The target is an HxlR-type helix-turn-helix domain protein from Flavobacterium. The site in question is mostly helical, with neighbouring loops and strands, and the binder is an antibody Fv. All structures and binding outcomes here are computer predictions, not measurements.

Target sequence: MKIKTQDNFPQNNPETSDAVANKNDIIPIMDALYVINGKWRIPIMITLMEGSKRFGEIQKEIDKITSKVLAHELKEMELNSFVEKKTCDESPLRAEYTLTQYSLLLEPVLSSLRDFGILHRKKIREQAV

Starting binder: VH: EVQLVQSGPELKKPGASVKVSCKASGYTLTDYPINWVRQAPGQGLEWMGWIITDVAKPTYADDFKGRFVFSLDTSVSTAYLQISSLKAEDTAVYYCERILGYSNWGQGTLVTVSS VL: DIQVTQSPSSLSASVGDRVTITCITSTDVRKALNWYQQKPGKVPKLLISGASNLQPGVPSRFSGSGSGTDFTLTISSLQPEDVATYYCLQKRYRPRTFGQGTKVEIK

Modelled complex:
């Protein structure tokens, strides 16, 4: 029994992106959400989209992040292959962080989230009393 | 030392195809993306798109969707640009560039399309 | 597409002059803007990334500034080897877009 069936959803859906959501869509969507979730990951990604930066430069650009939290987040992002720490042999104390090419796959996702967020905020503001 | 060495100049007739190679050395091809940039004679630089080399996923600017194909052969550390159904306006120098580390450019490949 | 407009399209200046090239984007790109130099007959070379970060080996007479929509490349004292066309590139949005270029010549 390898096929999971939920109530009333289509069977035999092809692997190509049909509009009807099923269990096969939920797991990969939740994996993507897990990767980008958190208070600091998206701000750190956006900061690094401008180019490589040293630890202190990242911290200055993200209001109220502590050094301990930033170090933790950068390590987690490294483990998930979104960030790499680069050291220079000529200046070993000048470690820089950069986005990996793998993180470029997130650009369309972040753009879609931004666009929806803008529209949603406008909708909510128009409903306010 | 990082180097990107491109294939030599091409003279083609309209309707033909061309495949430009970009051989990487001094690093692992799949560690960094490859940009493709076009420069028509006497004109500016134009971003064509890139290929994300660890998963071989191309992204094209809108003007380059269709006839332009980015690909890789990791066994020979080479990125490729293929242009099909060549038109006279495809006459340009085509550059590959390694990005997200330091910027390293190939020497460019002149493709001339003339009847 | 994000429009990127450089000014001037060309300029001619004397050795030692201060040269300023501007780049204006149609939308806020924060600091996601690069500057490239292309000398006649040569391949492009990245000078400045992230609006202001001078690349290794680039002379200190080059500097970049700006954020949002208005960006400037400055050559504090123009040298003969600085004859080139200079391009900005916005890299916040796809497609990434170059400015049309600024040709710098010596009088």
């Amino acid at each position: 029994m390898k096929i999971k069936t939920q109530d009333n959803f289509p069977q035999n859906n092809p692997e190509t992106s049909d509009a009807v959501a099923n269990k096969n869509d939920i797991i990969p969507i939740m994996d993507a959400l897990y990767v980008i979730n958190g208070k600091w990951r998206i701000p750190i990604m956006i900061t690094l989209m401008e180019g490589s930066k040293r630890f202190g430069e990242i911290q200055k650009e993200i209001d109220k992040i502590t050094s301990k939290v930033l170090a933790h987040e950068l390590k987690e992002m490294e483990l998930n292959s979104f960030v790499e720490k680069k050291t220079c042999d000529e200046s070993p104390l000048r470690a820089e962080y950069t986005l990996t090419q793998y993180s470029l796959l997130l650009e369309p996702v972040l753009s879609s989230l931004r666009d929806f967020g803008i529209l949603h905020r406008k909708k909510i503001r128009e409903q306010a009393v | 030392e990082v180097q990107l060495v491109q294939s030599g100049p091409e003279l083609k007739k309209p309707g033909a195809s061309v495949k430009v190679s970009c051989k990487a050395s001094g690093y692992t091809l799949t560690d960094y993306p490859i940009n493709w940039v076009r420069q028509a004679p006497g004109q500016g630089l134009e971003w064509m798109g890139w290929i994300i080399t660890d998963v071989a996923k191309p992204t094209y600017a809108d003007d380059f969707k269709g006839r332009f194909v980015f690909s890789l052969d990791t066994s020979v550390s080479t990125a490729y640009l293929q242009i099909s159904s060549l038109k006279a306006e495809d006459t340009a120098v085509y550059y590959c560039e390694r990005i997200l580390g330091y910027s390293n450019w190939g020497q460019g490949t002149l493709v001339t399309v003339s009847s | 597409d994000i429009q990127v407009t450089q000014s001037p399209s060309s300029l001619s200046a004397s050795v030692g002059d201060r040269v300023t090239i501007t780049c204006i984007t149609s939308t806020d790109v924060r600091k996601a803007l690069n500057w490239y130099q292309q000398k006649p007959g040569k391949v492009p070379k990245l000078l400045i990334s992230g609006a202001s970060n001078l690349q290794p080996g680039v002379p200190s007479r080059f500097s970049g500034s700006g954020s949002g929509t208005d960006f400037t490349l400055t050559i504090s004292s123009l040298q003969p080897e600085d004859v080139a066309t200079y391009y900005c590139l916005q890299k916040r949005y796809r497609p990434r877009t170059f400015g049309q270029g600024t040709k710098v010549e010596i009088k």

Residues are numbered sequentially along each chain, not by an antibody scheme. Each variant is made from, and compared with, the best design so far, which we call the template.

We begin with heavy-chain Pro33Ile and light-chain Tyr93Leu and Arg94Lys. The original residues rest against target Gln101, Arg114 and Pro108, respectively. Relative to the template, predicted association is essentially unaltered. The pose shifts: Ile33 adds a backbone hydrogen bond to Gln101 and Lys94 forms a salt bridge with target Glu107, but Leu93 loses Arg114. Gains and losses may cancel.

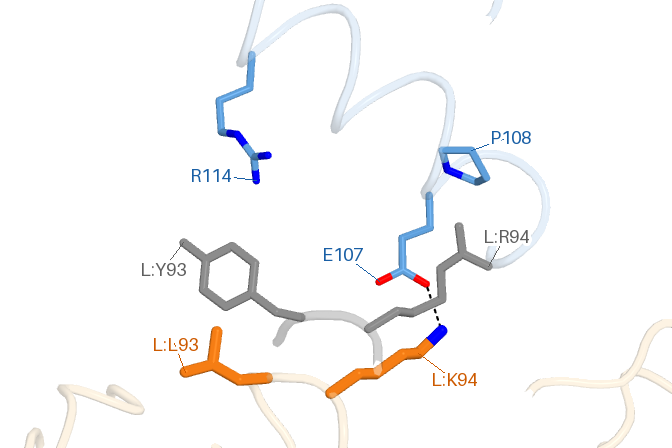
Light-chain Arg94Lys and Tyr93Leu, old side chains gray and new ones orange, with target Glu107, Pro108 and Arg114 in blue. In every panel, a dashed line is a polar contact in that particular model; the description keeps to bonds found in a majority of the models.

Next come heavy-chain Tyr32Val and Thr53Tyr with light-chain Tyr93Phe. Tyr32 grazes target Gln101, Thr53 hydrogen-bonds to it, and Tyr93 lies against target Arg114. This variant is predicted to be far less able to bind. No reliable pose emerges. Exchanging a small hydrogen-bonding threonine for a bulky ring is a plausible cause, though it is not tested alone.

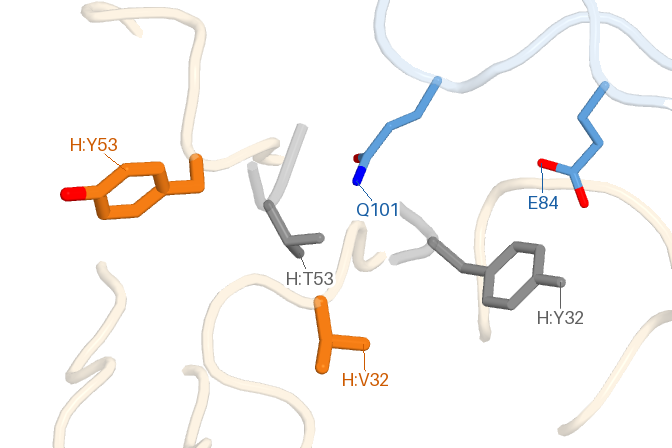
Heavy-chain Thr53Tyr and Tyr32Val laid onto the template's pose, with target Glu84 and Gln101.

Now take heavy-chain Leu100Ser with light-chain Ala32Gly and Tyr93Ala. Leu100 packs against target Gln101 and Leu104, Ala32 against Glu50, and Tyr93 against Arg114. The computed result is a large loss in affinity. The binder cannot be placed with confidence. Every replacement shrinks a contacting side chain, so lost packing is the likely explanation.

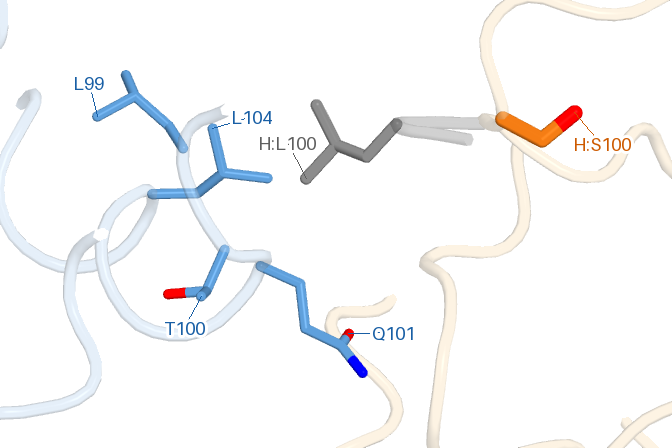
Heavy-chain Leu100Ser with target Leu99, Thr100, Gln101 and Leu104.

Consider heavy-chain Tyr32Ala and Tyr102Trp with light-chain Arg30Phe. Tyr32 brushes target Gln101, heavy-chain Tyr102 has no stable contact, and Arg30 leans on target Ile46. The variant is predicted to perform on par with the template. In a shifted pose, Ala32 still brushes Gln101, while neither new ring engages the target. These side chains seem to contribute little in this template.

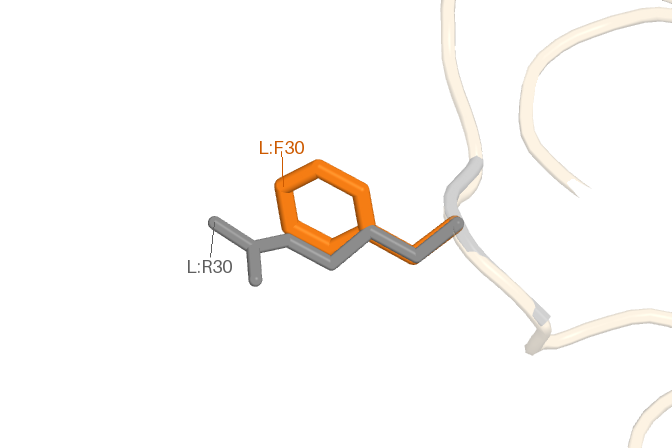
Light-chain Arg30Phe, with the old binder laid onto the new pose.

Heavy-chain Asp54Asn removes the charge from a residue lying against target Gln101. The binder is expected to bind much as before. The pose moves, but the similarly shaped asparagine keeps the contact, suggesting that the charge is dispensable.

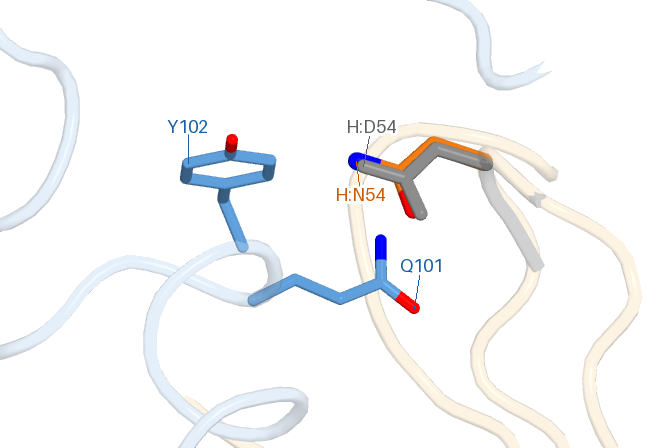
Heavy-chain Asp54Asn near target Gln101 and Tyr102, with the old binder laid onto the new pose.

Heavy-chain Pro33Trp replaces another neighbour of target Gln101. As modelled, this is a severe loss for binding. No dependable pose is found. Isoleucine was accommodated here, so the much larger indole probably exceeds the available room.

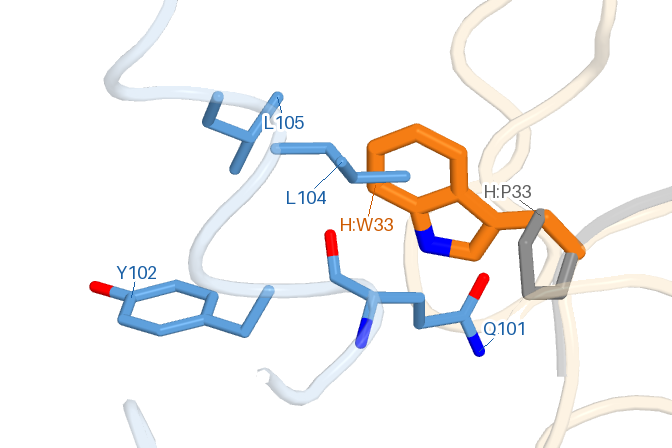
Heavy-chain Pro33Trp laid onto the template's pose, with target Gln101, Tyr102, Leu104 and Leu105.

Light-chain Arg94Leu changes the residue resting on target Pro108. The replacement greatly strengthens the predicted association, and this variant becomes the template. Leu94 packs against both Glu107 and Pro108, and the pose adjusts, bringing light-chain Arg92 onto target Ile46. A compact hydrocarbon probably suits the proline ring and the glutamate's methylenes better than a long cation does. Recall that the Lys94 variant showed no predicted gain despite its salt bridge.

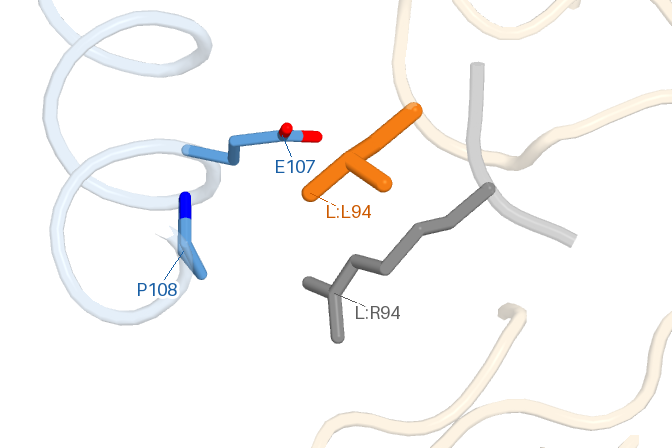
Light-chain Arg94Leu with target Glu107 and Pro108.

We turn to heavy-chain Tyr32Ala and Trp50Phe with light-chain Arg92Lys. Tyr32 skims target Gln101, Trp50 covers Leu104 and Glu107, and Arg92 meets Ile46. The variant is predicted to be about as able to bind as the template. Phe50 gives up Glu107 but keeps Leu104, while Lys92 only grazes target Ile46 and Met49. A smaller aromatic ring appears sufficient at heavy-chain position 50.

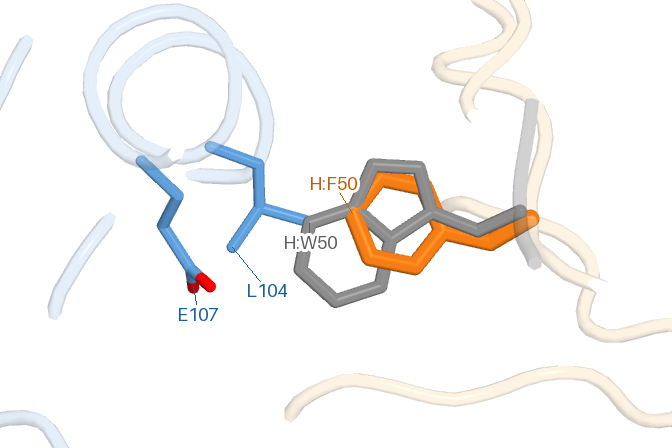
Heavy-chain Trp50Phe with target Leu104 and Glu107.

Heavy-chain Ile52Val trims a methyl group from a residue packed against target Gln101, Leu104 and Leu105. The computed result is a gain in affinity, and the replacement is carried forward. Valine retains the same partners. It may fit more comfortably, but the contacts do not explain the gain.

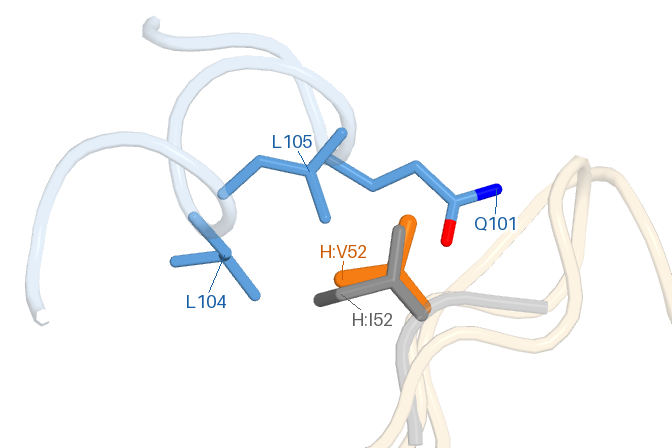
Heavy-chain Ile52Val with target Gln101, Leu104 and Leu105.

Light-chain Asn53Arg alters a residue just within reach of target Glu50. Predicted performance is level with the template's. Arg53 hydrogen-bonds to the backbone of target Ser52 and forms a salt bridge with target Glu96. Such bonds may only repay the cost of shedding water and immobilizing a flexible side chain.

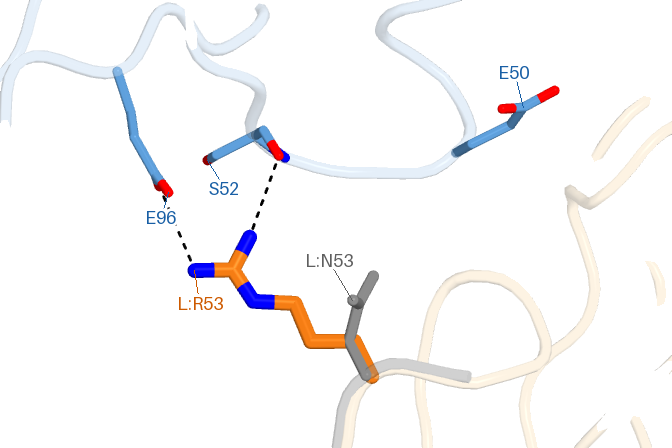
Light-chain Asn53Arg with target Glu50, Ser52 and Glu96.

The next variant combines heavy-chain Tyr32Trp with light-chain Arg92Leu and Tyr93Glu. Tyr32 lightly touches target Gln101, while Arg92 and Tyr93 contact Ile46 and Arg114. The binder is expected to bind about as avidly as before. Trp32 remains marginal, Leu92 settles on target Met49, and Glu93 forms a salt bridge with Arg114. Again, a new charge pair comes without a net predicted benefit.

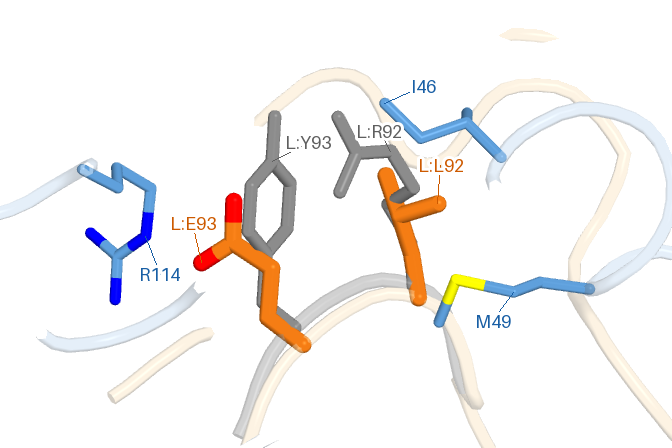
Light-chain Arg92Leu and Tyr93Glu with target Ile46, Met49 and Arg114.

Now consider heavy-chain Pro33Ala, Asp54Glu and Gly101Pro. Pro33 sits against target Gln101 and Leu104, Asp54 meets Gln101, and Gly101 has no lasting contact. As modelled, the combination is a gain for binding, and all three replacements enter the template. Ala33 makes a backbone hydrogen bond to Gln101, while Glu54 and Pro101 touch the target only lightly. Heavy-chain Leu100 trades Gln101 for target Leu99 and Thr100, and light-chain Gly50 bonds backbone to backbone with target Glu50. Removing proline frees a backbone NH at position 33, and Pro101 may stiffen its loop. The Ile33 variant also bonded to Gln101 without a predicted gain, however, and no single replacement can take the credit.

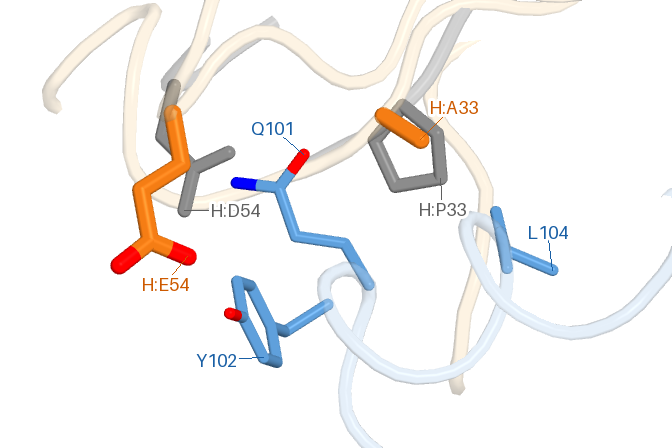
Heavy-chain Pro33Ala and Asp54Glu with target Gln101, Tyr102 and Leu104.

Light-chain Tyr93Asn removes the ring lying against target Arg114. Predicted association hardly changes. Asn93 makes only a glancing contact with Arg114, so that packing seems to matter little.

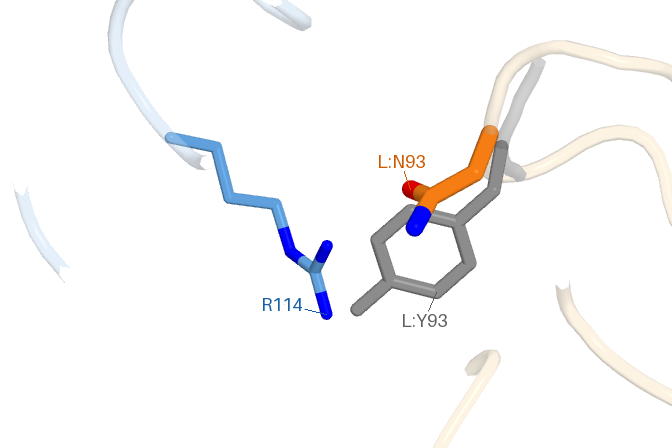
Light-chain Tyr93Asn with target Arg114.

Heavy-chain Trp50Gln replaces the ring covering target Leu104 and Glu107. The variant is predicted to be less able to bind. Gln50 scarcely reaches either residue. Since phenylalanine was tolerated, the likely need is a broad nonpolar face over Leu104.

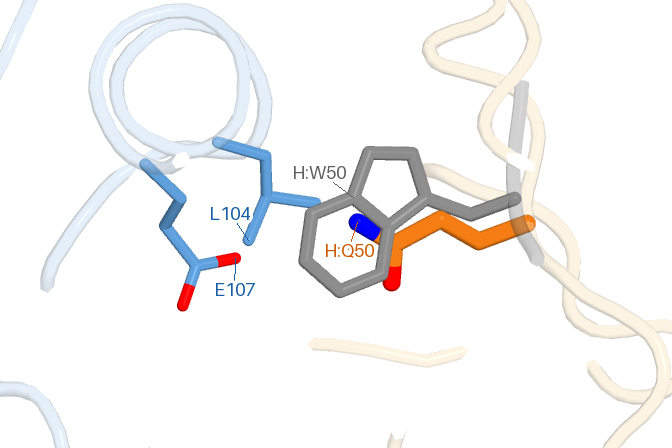
Heavy-chain Trp50Gln with target Leu104 and Glu107.

Take heavy-chain Ala33Asn with light-chain Arg30Gln and Lys31Tyr. Ala33 bonds through its backbone to target Gln101. Arg30 now forms salt bridges with target Glu50 and Glu61, despite lying near target Lys53, and Lys31 packs against and backbone-bonds to Glu50. The computed result is a steep loss in affinity. No trustworthy pose remains. Removing two positive charges beside an acidic patch could be responsible, as could a polar side chain in the confined position 33.

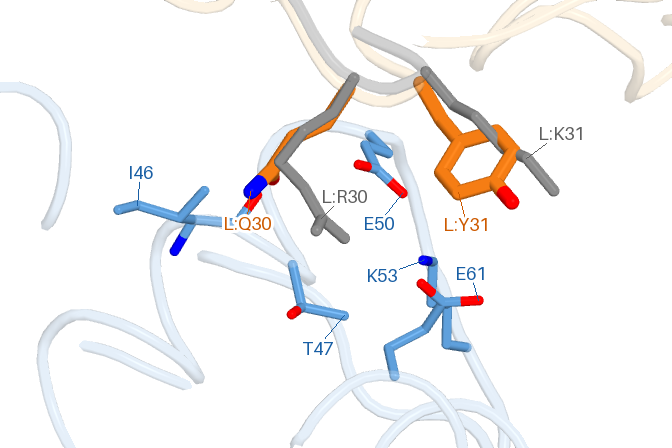
Light-chain Arg30Gln and Lys31Tyr laid onto the template's pose, with target Ile46, Thr47, Glu50, Lys53 and Glu61.

Heavy-chain Thr30Asn changes a residue whose backbone hydrogen-bonds to target Gln101. The variant is predicted to match the template. Asn30 keeps the bond, as makes sense for a contact that does not use the side chain.

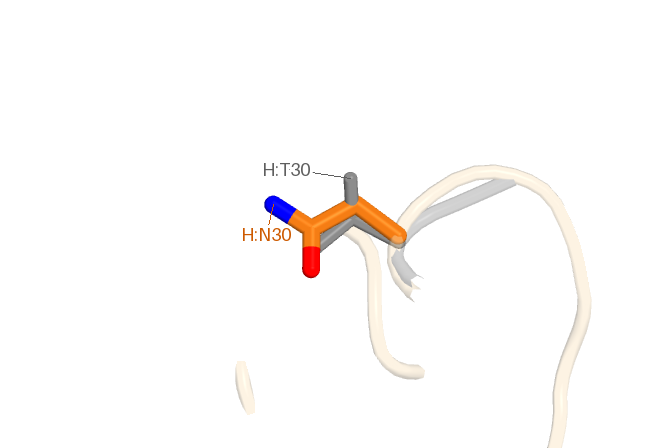
Close-up of heavy-chain Thr30Asn.

The best design overall carries heavy-chain Pro33Ala, Ile52Val, Asp54Glu and Gly101Pro with light-chain Arg94Leu. It is predicted to bind far better than the starting binder, with a confidently modelled interface.

Final binder: VH: EVQLVQSGPELKKPGASVKVSCKASGYTLTDYAINWVRQAPGQGLEWMGWIVTEVAKPTYADDFKGRFVFSLDTSVSTAYLQISSLKAEDTAVYYCERILPYSNWGQGTLVTVSS VL: DIQVTQSPSSLSASVGDRVTITCITSTDVRKALNWYQQKPGKVPKLLISGASNLQPGVPSRFSGSGSGTDFTLTISSLQPEDVATYYCLQKRYLPRTFGQGTKVEIK

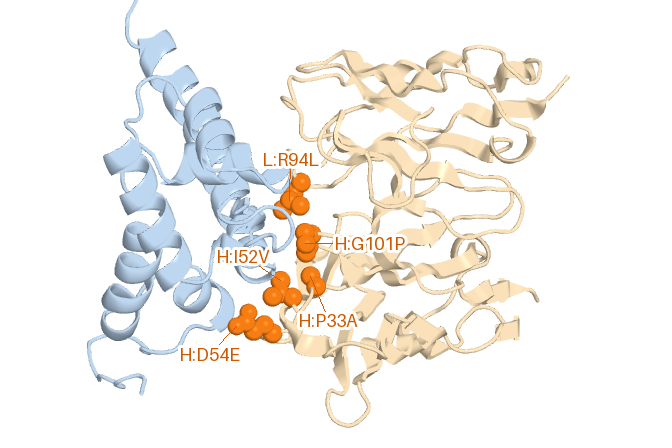
The final complex, target pale blue and binder pale orange, with side chains that differ from the start as orange spheres.

What does this target want? The predictions favor hydrogen bonds around target Gln101, supplied by the backbone of heavy-chain positions 30, 31 and 33 and by Thr53. Beside these, they favor nonpolar cover for target Leu104 and Leu105: an aromatic at heavy-chain 50, valine at 52 and probably leucine at 100. The clearest single preference is for leucine at light-chain 94, over target Glu107 and Pro108. More tentatively, they favor keeping light-chain Arg30 and Lys31 beside target Glu50.

The predictions argue against tryptophan at heavy-chain 33, glutamine at 50 and possibly bulk at 53. Heavy-chain 32 and light-chain 93 appear permissive, and adding salt bridges at the edge of the site brings no evident predicted reward.